# Nanobody design against a bacterial N-acetyltransferase domain-containing protein

The starting design is a nanobody that sits across a strand, a loop and a helix of its target, a bacterial N-acetyltransferase domain-containing protein.

Target sequence: MSPKTREAAEKGLPNALFTVTLYDKDRLIGMGRVIGDGGTVFQIVDIAVLKSYQGQGYGSLIMEHIMQYIKGVAVESTYVSLIADYPADKLYTKFGFIPTEPDSGGMYIKY

Starting nanobody: EVQLQASGGGFVQPGGSLRLSCAASGASVSTNTMGWFRQAPGKEREFVSAIYSVLGVTHYYADSVKGRFTISRDNSKNTVYLQMNSLRAEDTATYYCAWLVYNPPTGGRLYWGQGTQVTVSS

Computed backbone of the complex, before any changes:
């Protein structure tokens, strides 16, 4: 997950459709967000688990909550996407995500 | 308020077995992740096992305990168990249970119980 400036976070975070945060006391240990238009396209972003908490199933837990949300709001033709940093692609395949290659690929620009 | 009570620790010889229990009370939560962690003196707390039930029941184990430990849950008693078999000296630690309570606008919070001591020695 790439770091974000405070200005970008202040503009973007209030507009998430769904946010999962996991805390150990006051320490944020995991998160995930769903953005989109609420109907036709959704994107899962910012899936992250603090390094010392990795390997304990929290990534799967975050995805289970996100998929519960999406299943509750998705309709016919709804498209849900994400960008999977390797080796996390195996986590997402478990929830039914399919690579877009070879027919298409991800593209980005960073400011 | 969520409260956790862990019990079942004790002194056992290598190769022996113990069953830990962790009873939870406090909040009415329809979906829970419950788990066990342990901490040996001078070491950081480490993950042992977890049971999730968001979309179905999933069991997770640290590599060091796979095949020897089994996590289970009795929902009617709001209690999680850790059956520990084939215990080794390196399993000696204080064992903590944890309950991840997820409340959608505020997110998930991890609550910790008091530890129970497990000592494996000949």
């Amino acid at each position: 997950m790439s770091p974000k400036t405070r200005e970008a976070a202040e503009k973007g975070l209030p507009n998430a459709l769904f946010t999962v945060t996991l805390y150990d006391k006051d320490r944020l240990i995991g998160m995930g967000r769903v953005i989109g238009d609420g109907g036709t396209v959704f994107q899962i972003v910012d899936i992250a688990v603090l390094k010392s908490y990795q390997g304990q199933g929290y990534g799967s837990l975050i995805m289970e909550h996100i998929m519960q949300y999406i299943k509750g709001v998705a309709v016919e033709s709804t498209y849900v996407s994400l960008i999977a940093d390797y080796p996390a692609d195996k986590l997402y395949t478990k929830f039914g995500f399919i690579p877009t290659e070879p027919d298409s690929g991800g593209m980005y620009i960073k400011y | 308020e969520v409260q956790l009570q862990a019990s079942g620790g004790g002194f056992v010889q290598p190769g022996g077995s113990l069953r830990l229990s962790c009873a939870a009370s406090g909040a009415s939560v329809s979906t829970n992740t419950m788990g066990w962690f342990r901490q040996a003196p001078g070491k950081e707390r480490e993950f042992v096992s977890a049971i999730y039930s968001v979309l179905g029941v999933t069991h997770y184990y640290a590599d060091s305990v796979k095949g020897r430990f089994t996590i289970s849950r009795d929902n009617s008693k709001n209690t999680v168990y850790l059956q520990m078999n084939s215990l080794r000296a390196e399993d000696t630690a204080t064992y903590y249970c944890a309950w991840l309570v997820y409340n959608p606008p505020t997110g998930g919070r991890l609550y910790w119980g008091q530890g129970t001591q497990v000592t494996v020695s000949s």

Numbering runs sequentially along each chain and follows no antibody scheme. All structures and effects on binding described here are computer predictions, not laboratory measurements.

In CDR3, Gly108 and Leu110 form backbone hydrogen bonds with the target strand at Thr21 and Tyr23. CDR2 lies along the target helix from Leu61 to Gln68, while framework Phe37 and Phe47 rest against target Gln56. Each round alters the baseline, the best design so far.

## CDR2 and CDR3 against the helix and strand

Round 1 changes valine 54 to serine, arginine 109 to glycine and leucine 110 to valine, and the modelled interaction gets much weaker. In the baseline, Val54 lies against the target helix, Arg109 meets target Tyr23 and Lys25, and Leu110 touches target Asp24. The variant has no reliable pose, perhaps because all three side chains shrink.

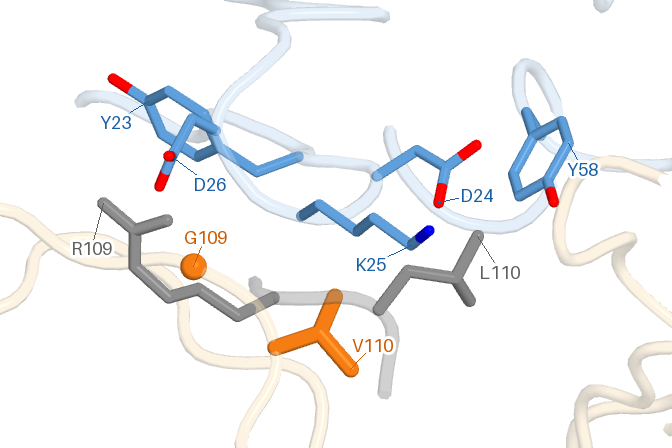
Leucine 110 to valine and arginine 109 to glycine near target Tyr23, Asp24 and Lys25, with old side chains gray, new ones orange and target residues blue. Each close-up shows one of several predicted models, with close polar atoms joined by dashes; some don't hold up in repeat predictions, and the text doesn't count them.

With tyrosine 102 to glutamine and leucine 110 to phenylalanine, round 2 is predicted to bind far more weakly. Tyr102 spans target Val20 and His65; glutamine lacks its ring, and phenylalanine may crowd the strand. No dependable placement emerges to check either idea.

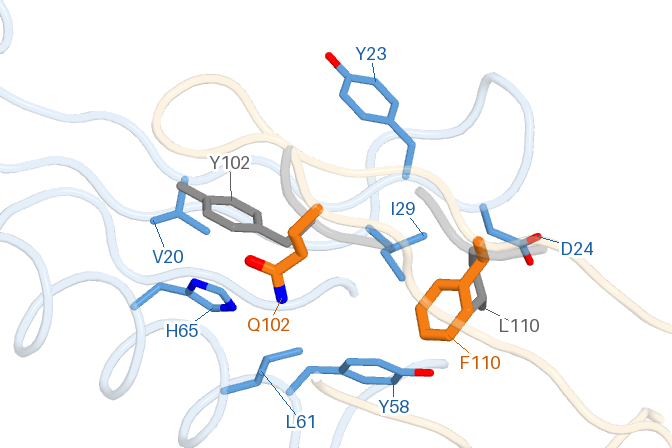
Tyrosine 102 to glutamine and leucine 110 to phenylalanine, overlaid on the baseline pose near target Val20, Tyr23 and His65.

Round 3 tries tyrosine 52 to phenylalanine and leucine 100 to asparagine. The modelled interaction weakens sharply, and the pose becomes uncertain. Phenylalanine cannot make Tyr52's hydrogen bonds to the backbone of target Gln56 and Gly57, and polar asparagine probably suits target Leu22 and Leu61 poorly.

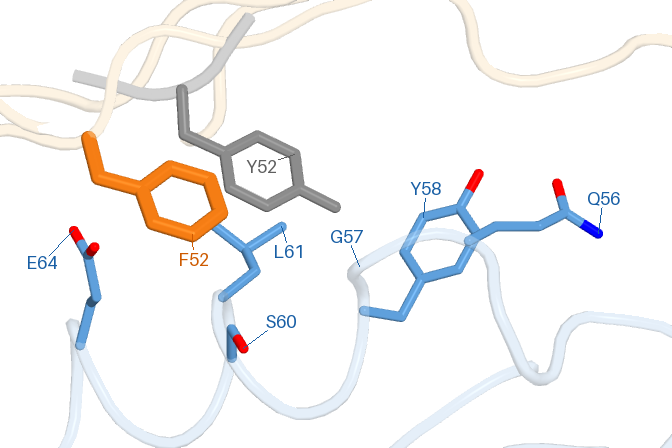
Tyrosine 52 to phenylalanine beside target Gln56, Gly57 and Leu61.

Leucine 55 to arginine and tyrosine 102 to arginine leave round 4 predicted to bind much more weakly. Leu55 rests on target Glu64 and Gln68, and Tyr102 on target Val20 and His65. Without a trustworthy pose, neither new charge can be singled out.

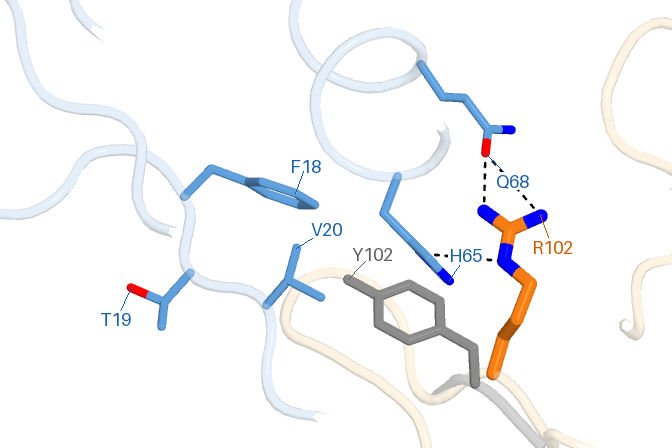
Tyrosine 102 to arginine near target Val20 and His65.

In round 5, tyrosine 52 to glycine and glycine 107 to aspartate make the modelled interaction far weaker. Gly107 only grazes target Thr21, so losing Tyr52's ring and hydrogen bonds seems the likelier cause, though the variant's position is unresolved.

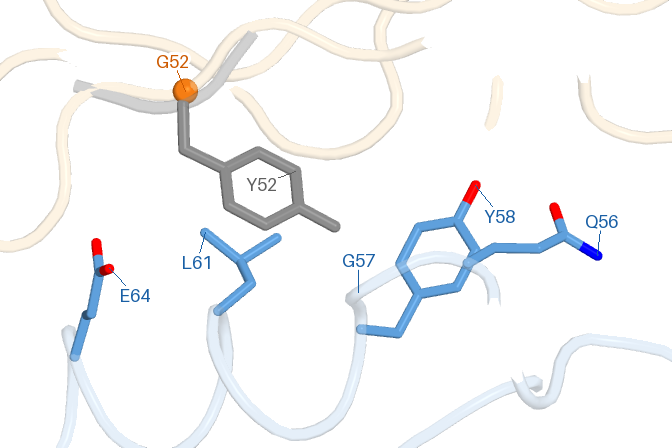
Tyrosine 52 to glycine, overlaid on the baseline pose near target Gln56, Gly57 and Leu61.

Round 6 pairs threonine 58 to isoleucine with glycine 108 to proline and is predicted to bind much more weakly. Thr58 hardly reaches target Glu64, whereas Gly108 pairs with the target strand. Proline has no backbone NH to donate, which may explain why no convincing pose forms.

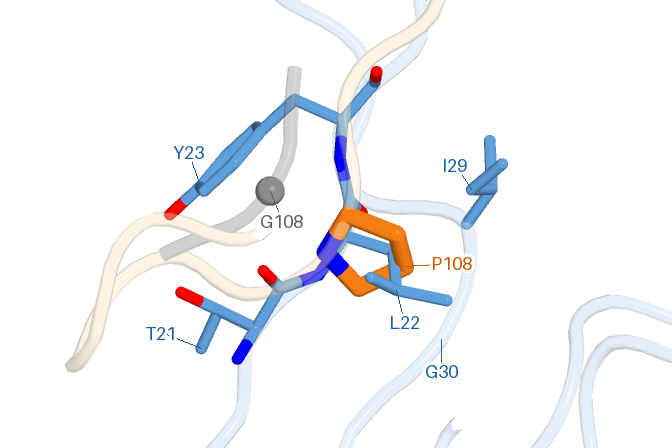
Glycine 108 to proline, overlaid on the baseline pose near target Thr21 and Tyr23.

For round 7, valine 54 to leucine and tyrosine 102 to tryptophan give a weaker modelled interaction. Both enlarge side chains that touch target His65. Crowding is possible, but the pose is too uncertain to tell.

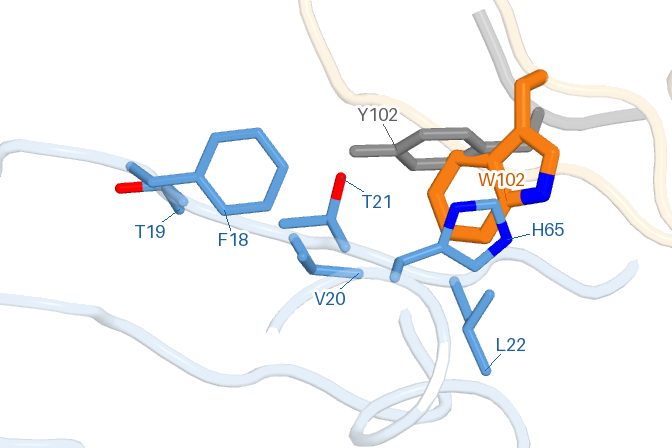
Tyrosine 102 to tryptophan near target Val20 and His65.

## The surface around target Leu61

Round 8 combines threonine 33 to tyrosine with threonine 58 to isoleucine, and the modelled interaction gets much stronger. Thr33 just brushes target Leu61; Tyr33 lies against Leu61 and Tyr58 and hydrogen-bonds to the Gln56 backbone. Binder Ile58 only skims target Ser60 and Glu64, so the tyrosine probably matters more, although neither change is tested alone. Binder Asn32 also gains contact with target His65, and binder Tyr52 with target Ser60. Both changes enter the baseline.

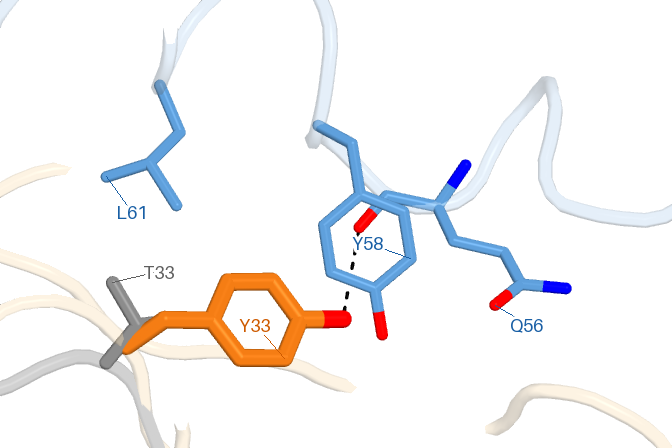
Threonine 33 to tyrosine beside target Gln56, Tyr58 and Leu61.

After tyrosine 52 to serine and leucine 110 to alanine, round 9 is predicted to bind far more weakly. Baseline Tyr52 now hydrogen-bonds to target Ser60 and covers Leu61 and Glu64. The short replacements plausibly leave gaps there and at target Asp24, and no firm pose results.

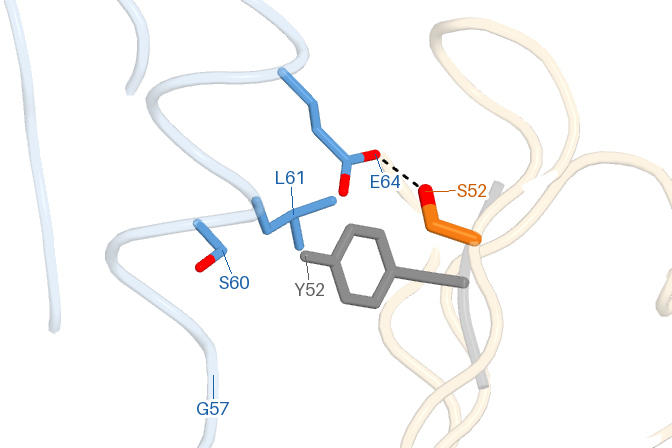
Tyrosine 52 to serine near target Ser60, Leu61 and Glu64.

Round 10 changes tyrosine 52 to tryptophan, leucine 100 to arginine and tyrosine 102 to asparagine; the modelled interaction becomes much weaker. Leu100 nestles among target Leu22, Tyr58 and Leu61, where a charge is likely costly. Both tyrosines also contact the target helix, and the unsettled pose cannot separate these effects.

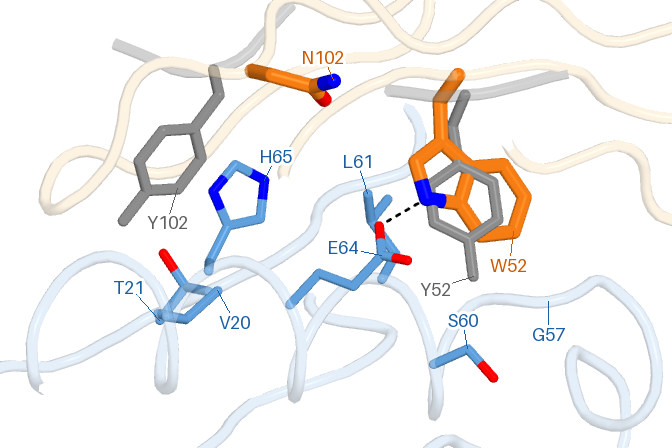
Tyrosine 52 to tryptophan and tyrosine 102 to asparagine near target Ser60, Leu61 and His65.

Tyrosine 33 to valine, tyrosine 102 to leucine and leucine 110 to phenylalanine make up round 11, which is predicted to bind far more weakly. Valine cannot reproduce Tyr33's hydrogen bond to target Gln56, and the other changes alter contacts with target His65 and Asp24. The variant cannot be placed reliably.

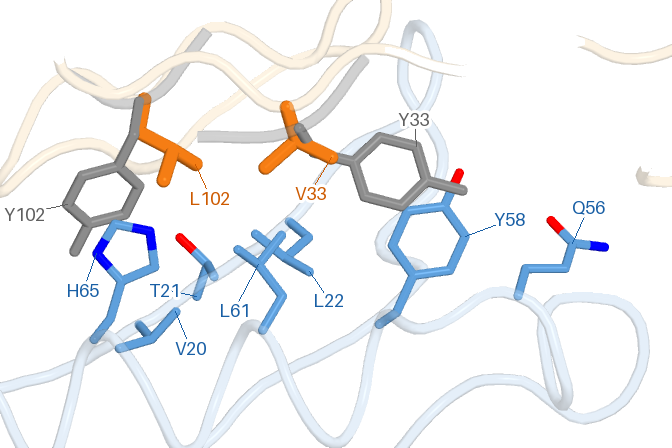
Tyrosine 102 to leucine and tyrosine 33 to valine, overlaid on the baseline pose near target Gln56, Leu61 and His65.

The changes in round 12 are tyrosine 33 to tryptophan, isoleucine 58 to leucine and leucine 110 to glycine. The modelled interaction is much weaker, with no clear pose. Tryptophan lacks Tyr33's hydroxyl, while glycine removes the side chain facing target Asp24 and may loosen the strand pairing.

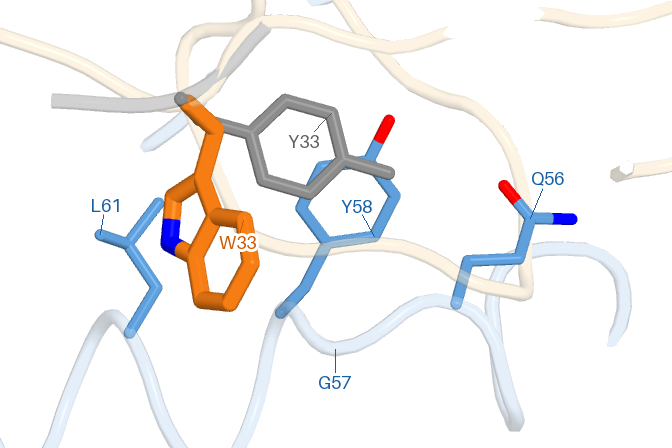
Tyrosine 33 to tryptophan, overlaid on the baseline pose near target Gln56, Tyr58 and Leu61.

Round 13, with tyrosine 33 to lysine, leucine 55 to isoleucine and glycine 108 to leucine, is predicted to bind much more weakly. Lysine replaces the ring on target Tyr58 and Leu61 with a flexible, charged chain. Leu55's helix contacts and Gly108's strand pairing may also suffer, but the pose is doubtful.

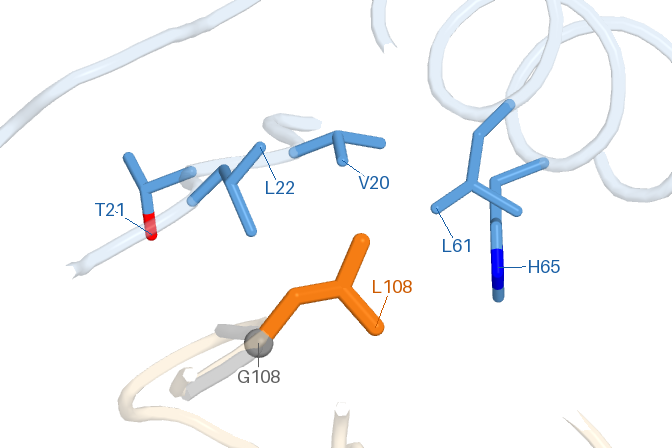
Glycine 108 to leucine near target Thr21 and Leu22.

## The helix face and the strand edge

Round 14 brings tyrosine 52 to isoleucine and leucine 55 to arginine, and the modelled interaction gets stronger. Ile52 gives up the hydrogen bond to target Ser60 but fits against Gly57, Ser60 and Leu61. Arg55 keeps leucine's contacts with target Glu64, Met67 and Gln68 and adds a salt bridge to Glu64. That charge pairing may help, and it suggests that round 4's loss owed more to Arg102, though the baselines differ. Both changes carry forward.

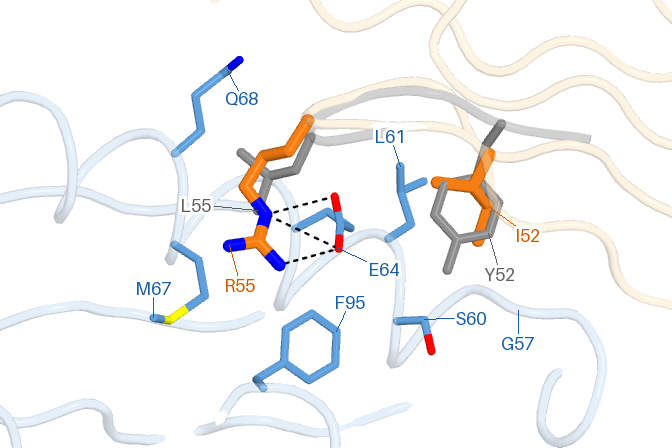
Leucine 55 to arginine and tyrosine 52 to isoleucine along target Ser60, Leu61 and Glu64.

With asparagine 32 to glycine and glycine 108 to aspartate, round 15 is predicted to bind more weakly. Gly32 loses asparagine's contact with target His65, and binder Leu110 loses its contact with target Tyr58. Asp108 keeps the strand hydrogen bonds but sets a charge against hydrophobic target Leu22. Either change could be responsible.

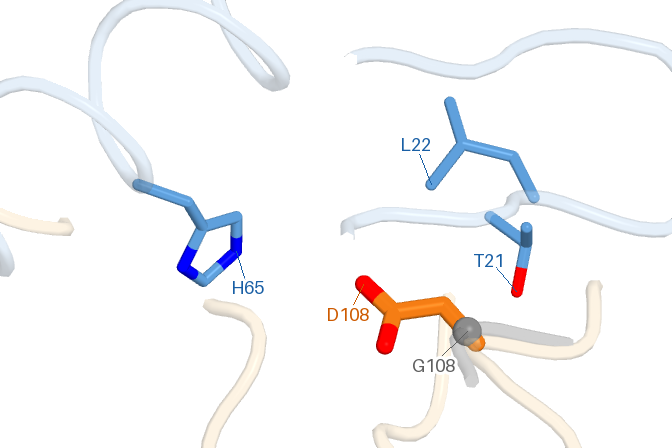
Glycine 108 to aspartate near target Thr21 and Leu22.

Round 16 changes valine 54 to leucine, leucine 100 to valine and glycine 107 to glutamate, making the modelled interaction stronger. Leu54 retains valine's contacts with target Glu64, His65 and Gln68. Val100 loses target Tyr58 but keeps Leu22 and Leu61, and Glu107 reaches target Tyr23. Binder Tyr102 gains a hydrogen bond to the target's Thr21 backbone and contact with Leu61, while binder Thr106 meets target Phe18. This hints that CDR3 settles more closely, though no single change can take the credit. All three are kept.

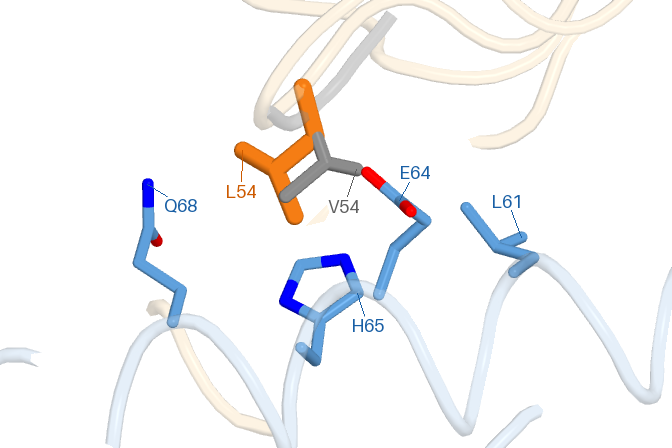
Valine 54 to leucine beside target Glu64, His65 and Gln68.

## The whole interface

The best design comes from round 16 and includes the changes of rounds 8 and 14. It has a confidently modelled interface and is predicted to bind far more tightly than the start.

Final nanobody: EVQLQASGGGFVQPGGSLRLSCAASGASVSTNYMGWFRQAPGKEREFVSAIISLRGVIHYYADSVKGRFTISRDNSKNTVYLQMNSLRAEDTATYYCAWVVYNPPTEGRLYWGQGTQVTVSS

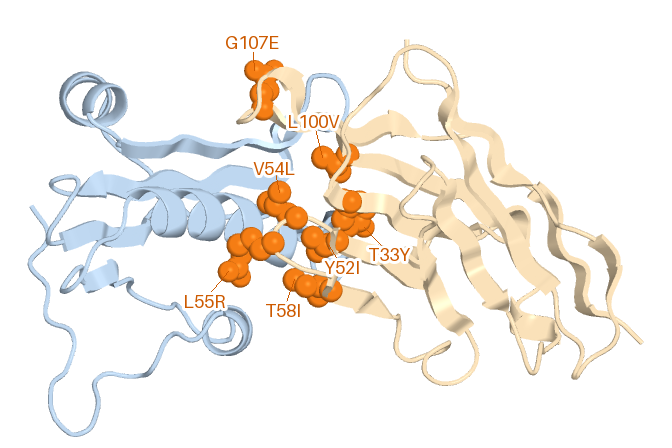
The final complex, with the target pale blue, the binder pale orange and side chains that differ from the start as orange spheres.

The predictions favor a CDR3 whose backbone pairs with target Thr21 and Tyr23, keeping Gly108, Arg109 and Leu110, with Glu107 alongside. Around target Leu61, they favor tyrosine at binder position 33, which also hydrogen-bonds to target Gln56, and aliphatic side chains at binder positions 52 and 100. Along the helix, they favor binder Leu54, Arg55 opposite target Glu64, and Asn32 and Tyr102 against target His65.

Because changes always come in groups, the cautions are tentative. The predictions discourage replacing binder Tyr33, Tyr102, Gly108 (especially with proline) or Leu110, putting polar or charged side chains at position 100, and shrinking position 52 to glycine or serine.